# Fitting a nanobody to the helical face of a Spo0A-domain protein

A phenylalanine, flanked in sequence by a glutamate and an isoleucine, lay within reach of two different nanobody loops. It belonged to a mostly helical site on the target, a Bacillota protein annotated as containing the C-terminal domain of sporulation initiation factor Spo0A.

Target sequence: MKKRKNNKDLFDAIGKENGVTAEEVRREIEKAIMEARNNPDPEKQAEFKKYFGDGIPTPEEFIHTLAKELKKDQ

Starting nanobody: QVQLQESGGGLVQAGGSLRLSCAASGRTSSLIGMGWFRQAPGKEREFVAAVVAGNVLTYYADSVKGRFTISRDNAKNTVFLQMNSLKPEDTAVYYCAGTDSLGGALNPEKYAYWGKGTQVTVSS

The two are predicted to dock like this:
Amino acid sequence: MKKRKNNKDLFDAIGKENGVTAEEVRREIEKAIMEARNNPDPEKQAEFKKYFGDGIPTPEEFIHTLAKELKKDQ
Amino acid sequence: QVQLQESGGGLVQAGGSLRLSCAASGRTSSLIGMGWFRQAPGKEREFVAAVVAGNVLTYYADSVKGRFTISRDNAKNTVFLQMNSLKPEDTAVYYCAGTDSLGGALNPEKYAYWGKGTQVTVSS
């Protein structure tokens, strides 16, 4: 319940900024996750496993991790 | 495997605006992020702006915050850089770049794909 409430606010905000629904935002993130997981480059597969292990992250986990790692490089 | 082509550069007076476009083609499904870098004569290439995970995450160099806006049309794999309030120090060749790395969007070494660049010249 709390997780779903917070995620709705985030994806609603992103959707409003981009002129799309929160559901469209979620679908685009899910597509990005699968594209990253299925990258044929072994180095990129290892990078994915480093951050997310053997599972598939939720859209929320994916975005949180990317935002955190990108700020480290600043 | 991915080709990037910039357009929209040119000559503009200080205070003016330009909109750069970058079309990605080829195996674009691998691009987690796209960005803009610039290089003025005699200087190193510097980060300008990046968008990661579609339009979800955006980053800007401090020198362009509030003046430049990056966006990405995921359906067409095109990224845009709207440049407002241009200054002579914005004069540079602007490069579009693409990455399939999950980190390092501010670091040019993490970008595997580069356009040829487009010249932006801001006159006083």

All structures and changes in binding described here were computed, and none was measured. Residues are numbered sequentially along each chain, not by an antibody scheme.

That phenylalanine, the target's F62, was contacted by the binder's I32 in CDR1 and L102 in CDR3, while CDR2 rested on nearby hydrophobic residues, including the target's I63, L66 and L70. Each variant was made from and compared with the parent sequence, meaning the best design up to that point.

## 1. N55→F

The binder's N55, in CDR2, packed only against the target's N18. With phenylalanine there, the modelled interface improved greatly, and this variant became the parent sequence. The ring kept N18 and also reached the target's I14, V20, V25 and E28. It probably covered a largely nonpolar patch that asparagine had been too small and polar to use.

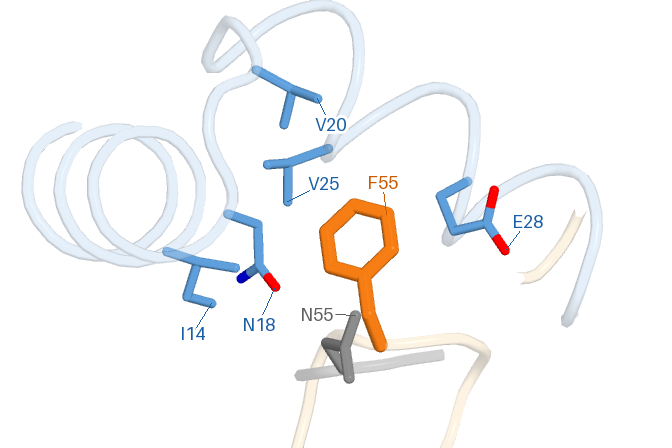
Close-up of N55→F, with the old side chain in gray, the new one in orange and target residues I14, N18, V20, V25 and E28 in blue. Each close-up shows one of several predicted models, with close polar atoms joined by dashes; the text goes by what most predictions agree on, which may be fewer bonds.

## 2. L102→G

In CDR3, L102 packed against the target's E47, F48, Y51, F62 and L66, and its backbone hydrogen-bonded to E47. The glycine variant was expected to be a much weaker binder. No reliable bound arrangement emerged, plausibly because removing the side chain emptied an aromatic-lined pocket and loosened the loop.

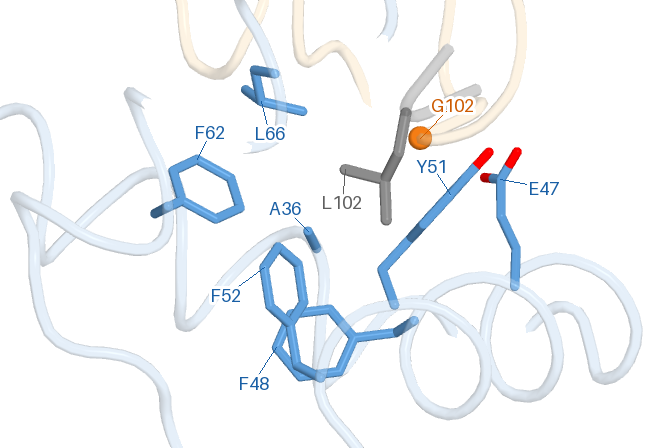
L102→G laid onto the parent's pose, near target residues F48, Y51, F62 and L66.

## 3. L102→N

Asparagine replaced the same leucine, among the target's F48, Y51, F62 and L66. The modelled interface deteriorated sharply, and the binder could not be placed with confidence. Asparagine approaches leucine in size, but its amide would likely give up water without finding enough hydrogen-bond partners in this pocket.

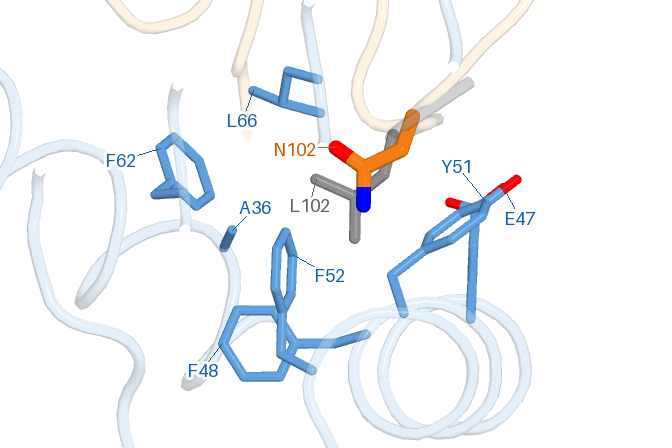
L102→N beside target residues E47, F48, Y51, F62 and L66.

## 4. I32→Y

The binder's I32, which lay against the target's F62, became tyrosine. This was predicted to weaken binding. Y32 left F62, packed on the target's A36 and K44, and hydrogen-bonded to N39. The binder's D100 lost its own bond to N39, S101 switched its bond from K44 to E47, and F55 lost V20. The larger ring apparently made its contacts at its neighbors' expense.

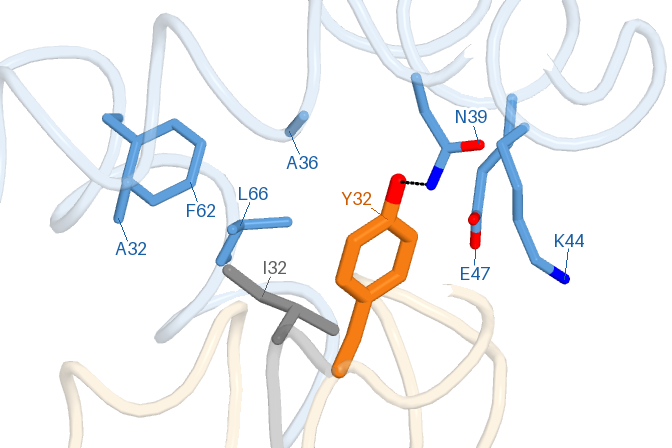
I32→Y with target residues A36, N39, K44 and F62.

## 5. L102→W

Tryptophan was tried in place of the leucine that sat among the target's F48, Y51 and F62. A far weaker binder was expected, and its position on the target was uncertain. An aromatic lining need not welcome another ring: the rigid indole was probably too large for the space.

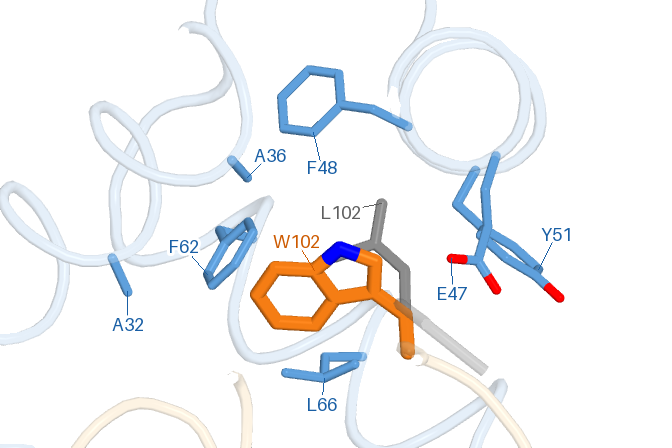
L102→W among target residues F48, Y51, F62 and L66.

## 6. S29→A/L57→F

The binder's S29, in CDR1, only grazed the target's E35, while L57, in CDR2, packed on I63. Together the mutations were predicted to weaken binding greatly, leaving no trustworthy model of the complex. Crowding by phenylalanine against the target's helix was a plausible cause, but neither mutation was tested alone.

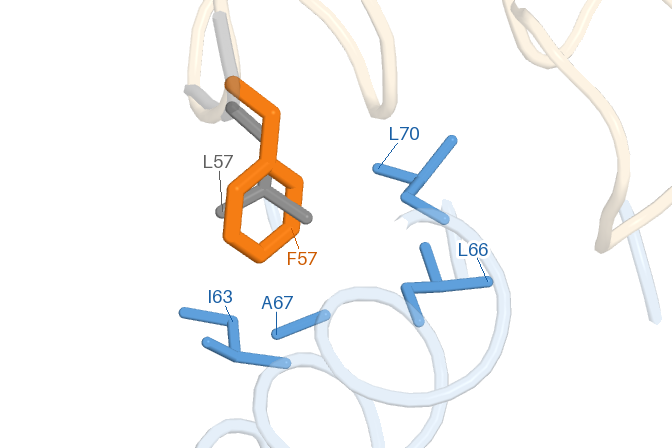
L57→F beside target residues I63, L66, A67 and L70.

## 7. F55→Q/L102→F

Glutamine replaced the binder's F55, which covered the patch around the target's I14 and V25, and phenylalanine replaced L102 in the pocket by F62. The modelled interface deteriorated severely, with no dependable docking. Lost nonpolar contact at 55 or a poorly fitting ring at 102 could each have contributed.

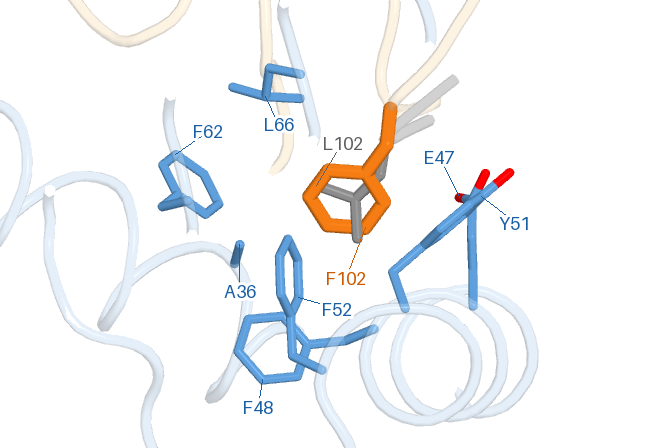
L102→F with target residues F48, Y51, F62 and L66.

## 8. I32→L

The binder's I32, in contact with the target's F62, was exchanged for its isomer. Predicted binding was essentially unchanged, so isoleucine stayed. L32 merely brushed the target's A32, while the binder's L57 gained contact with A67. Similar size and hydrophobicity seemed sufficient here, even without the F62 contact.

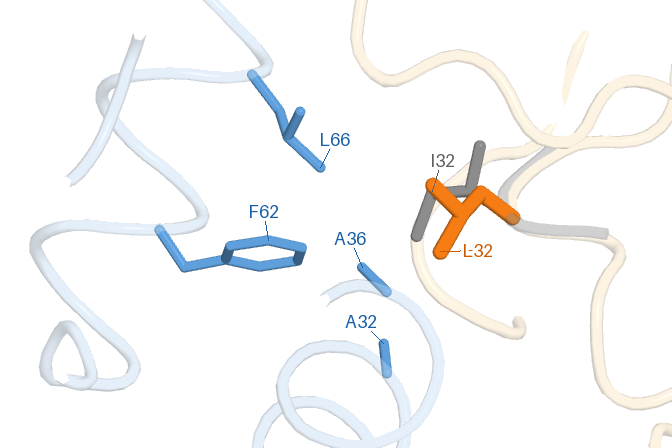
I32→L near target residues A32, A36, F62 and L66.

## 9. G103→E

G103, in CDR3, made only glancing contact with the target's E47 and E69. Glutamate there was expected to give a weaker binder. It formed a salt bridge with the target's K50, packed on and hydrogen-bonded to Y51, and engaged E47 through packing and a backbone bond. The binder's L57, Y59 and S101 also gained contacts, but I32 lost F62, and D100 lost its bond to N39 and its packing on K44. Accommodating a side chain may have shifted the loop at a cost exceeding these gains.

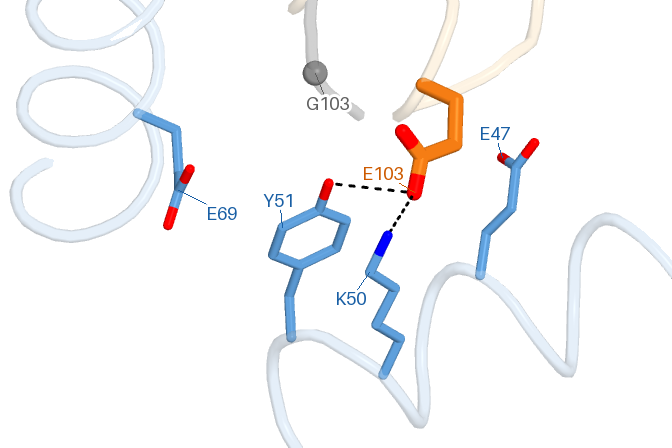
G103→E with target residues E47, K50, Y51 and E69.

## 10. L106→F

L106, further along CDR3, rested on the target's L70 and Q74. With phenylalanine the modelled interface held steady, and the mutation was not kept. The ring lay on D73 and Q74, at the end of the target chain, apparently trading one peripheral contact for another.

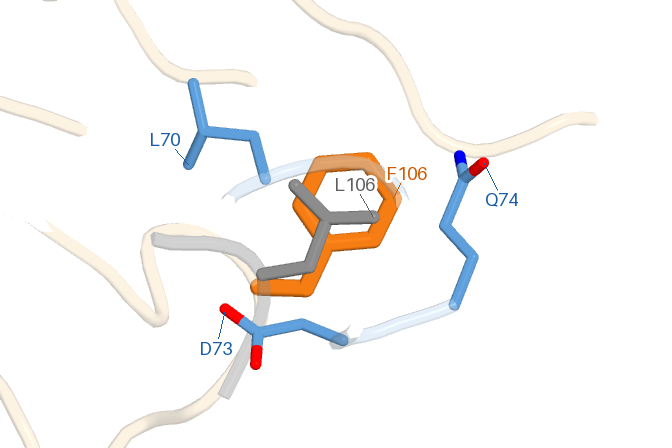
L106→F beside target residues L70, D73 and Q74.

## 11. S101→M

The binder's S101, in CDR3, hydrogen-bonded to the target's K44. Methionine made no appreciable difference to predicted binding and was not retained. It packed on K44 instead. Elsewhere, the binder's I32 gained the target's A32 and G103 made a backbone bond to E47, while D100 lost its bond to N39. Gains and losses seemed to cancel.

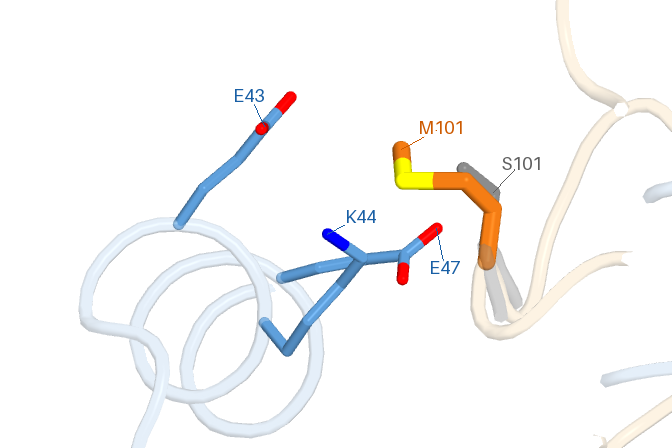
S101→M with target residues E43, K44 and E47.

## 12. L102→G/G104→N

This variant removed the binder's leucine from the pocket by the target's F62 and added asparagine at G104, which lightly touched D73. It was expected to bind much more weakly and could not be positioned reliably. L102→G alone had done the same, so asparagine offered no evident rescue, and its own effect remained unknown.

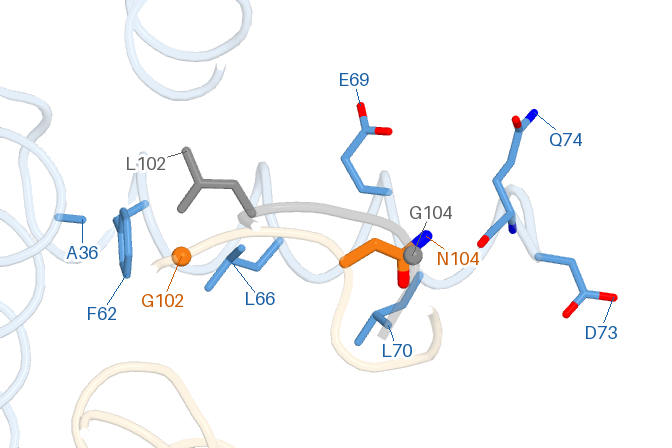
L102→G/G104→N near target residues F62, L66, L70 and D73.

## 13. G54→R/Y59→P

In CDR2, G54 scarcely reached the target's E28, and Y59 packed on L70. The pair of mutations was predicted to strengthen binding, and both entered the parent sequence. R54 packed on E28 and formed a salt bridge with it, P59 kept the L70 contact, and the binder's L57 gained A67 and L70. Charge pairing and a more closely seated loop were both plausible reasons, but their contributions could not be separated.

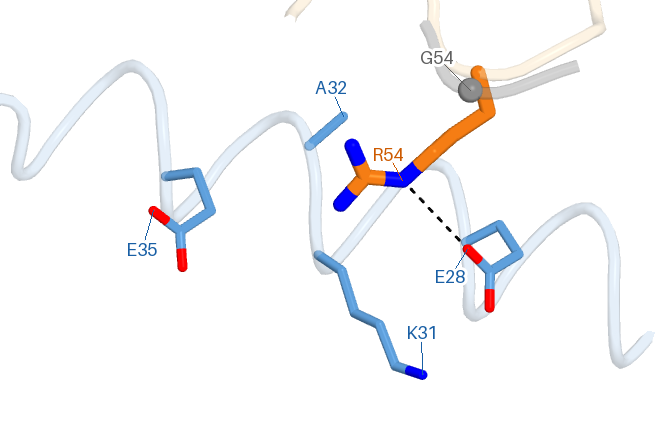
G54→R with target residues E28, K31, A32 and E35.

## 14. L102→D

In the new parent sequence, L102 still packed among the target's F48, Y51, F62 and L66, with its backbone bonded to E47. Aspartate was predicted to weaken binding drastically, and no credible complex was obtained. A carboxylate would be costly to bury among these nonpolar groups, especially near the like charge of E47.

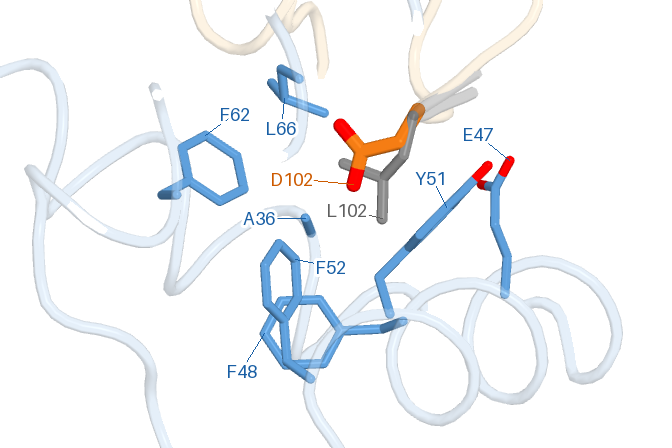
L102→D laid onto the parent's pose, near target residues E47, F48, Y51 and F62.

## 15. S101→W

By this stage the binder's S101 only skimmed the target's K44 and E47. With tryptophan, the modelled interface improved, and the mutation was carried forward. The indole packed on the target's E43, K44 and E47. Although charged at their tips, these side chains have nonpolar stems, which a broad ring probably covered better than methionine had.

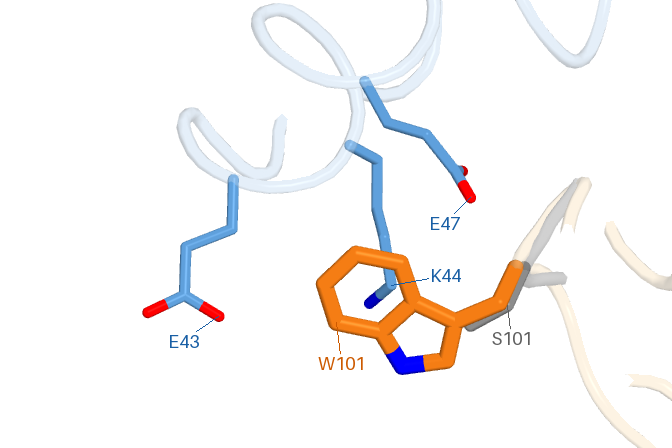
S101→W beside target residues E43, K44 and E47.

## 16. G103→L

The binder's G103 now made a backbone hydrogen bond to the target's E47. The leucine variant was expected to be a weaker binder. L103 kept that bond and packed on the target's Y51, L66 and E69, but the binder's L102 lost Y51 and P59 lost L70. As with glutamate, a side chain here seemed to disturb contacts that glycine allowed.

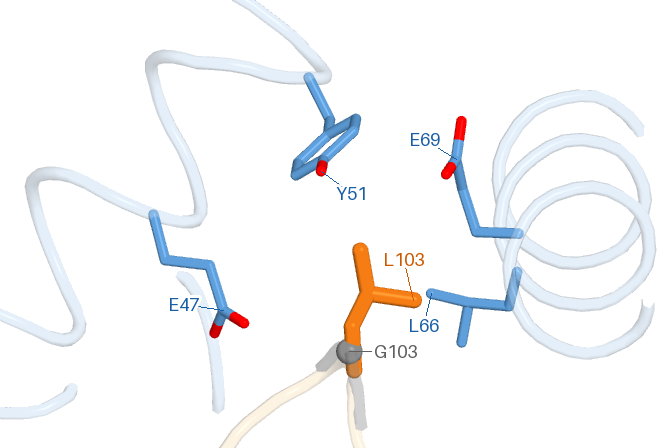
G103→L with target residues E47, Y51, L66 and E69.

## 17. A53→G

A53, in CDR2, lay at the fringe of the target's F62, I63 and L66. Removing its methyl group caused the modelled interface to deteriorate. G53 still grazed I63 and L66, and so small a change in contacts explained little. A small cavity or a more flexible loop may have been responsible.

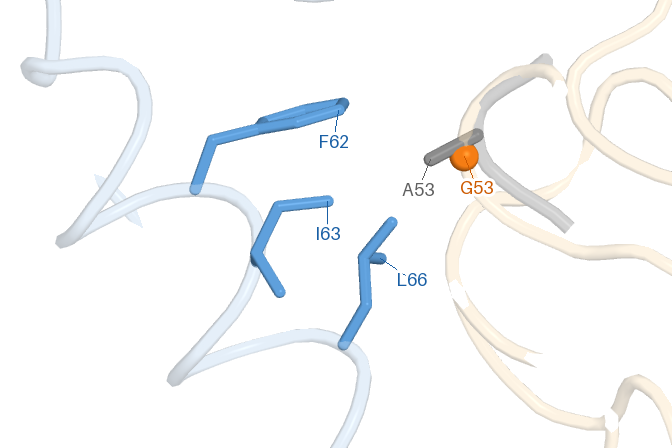
A53→G near target residues F62, I63 and L66.

## 18. S29→K

Lysine replaced the binder's S29, which made only faint contact with the target's E35. Predicted binding stayed about level, and serine remained. K29 packed on E35 without forming a salt bridge, suggesting that nearby opposite charges gained little at this edge of the site.

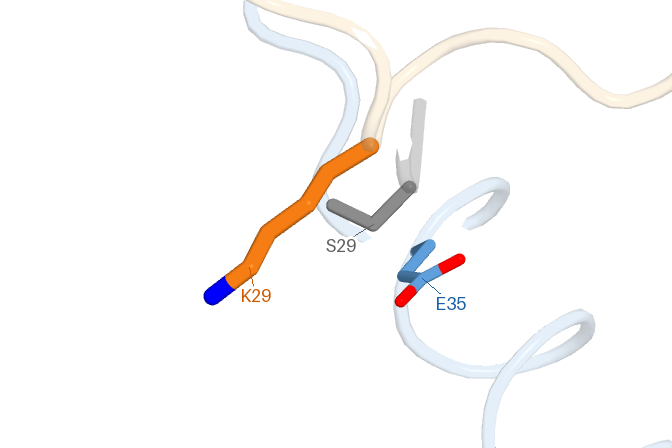
S29→K beside target residue E35.

## 19. I32→D

The binder's I32, still against the target's F62, became aspartate. The result was expected to be a far weaker binder. D32 held no stable contact with the target. The binder's R54 left E28 for a salt bridge with E35, and F55 lost I14, although V52 and A53 gained L70 and L66. A charge beside the hydrophobic center probably unsettled the seating of CDR2.

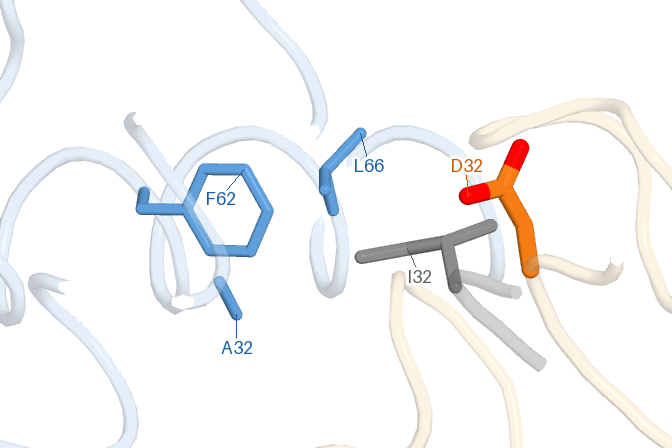
I32→D with target residues A32, F62 and L66.

## What the predictions favored

The best design was variant 15, carrying G54→R/N55→F/Y59→P/S101→W. Its interface was modelled with confidence, and it was expected to be a much stronger binder than the starting nanobody.

Final sequence: QVQLQESGGGLVQAGGSLRLSCAASGRTSSLIGMGWFRQAPGKEREFVAAVVARFVLTPYADSVKGRFTISRDNAKNTVFLQMNSLKPEDTAVYYCAGTDWLGGALNPEKYAYWGKGTQVTVSS

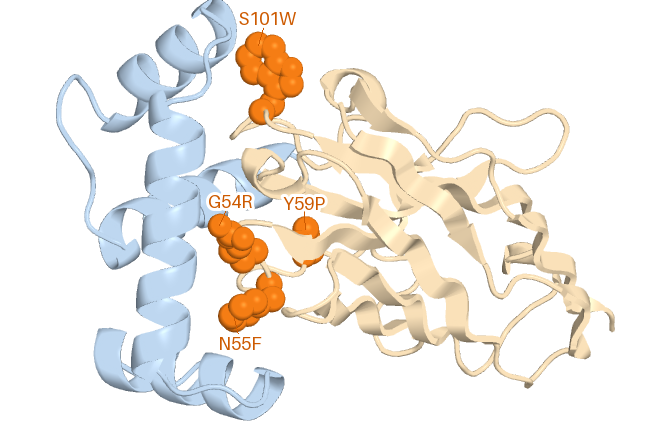
The final complex, with the target in pale blue, the binder in pale orange and side chains that differ from the start as orange spheres.

The predictions favored leucine at binder position 102, in the pocket formed by the target's F48, Y51, F62 and L66. Every replacement tested alone, whether smaller, larger, polar or charged, was predicted to weaken binding greatly. Nearby, they favored a medium aliphatic residue at 32, alanine over glycine at 53, and glycine at 103.

Large rings were favored on two flanking surfaces: phenylalanine at 55 over the target's I14 and V25, and tryptophan at 101 over E43, K44 and E47. Between them, the binder's V56 and L57 supplied aliphatic packing around the target's I63. R54, paired with the target's E28, was favored together with P59. The binder's D100, bonded to N39 and K44, and the CDR3 backbone bonds to E47 and D73 completed the main polar contacts, though their importance was not isolated. The mutations tested alone at 29 and 106 made little difference.

The changes to avoid, on these predictions, were polarity or charge at the hydrophobic center and extra bulk at 32, 102 or 103, where even attractive new contacts could come at the cost of existing ones.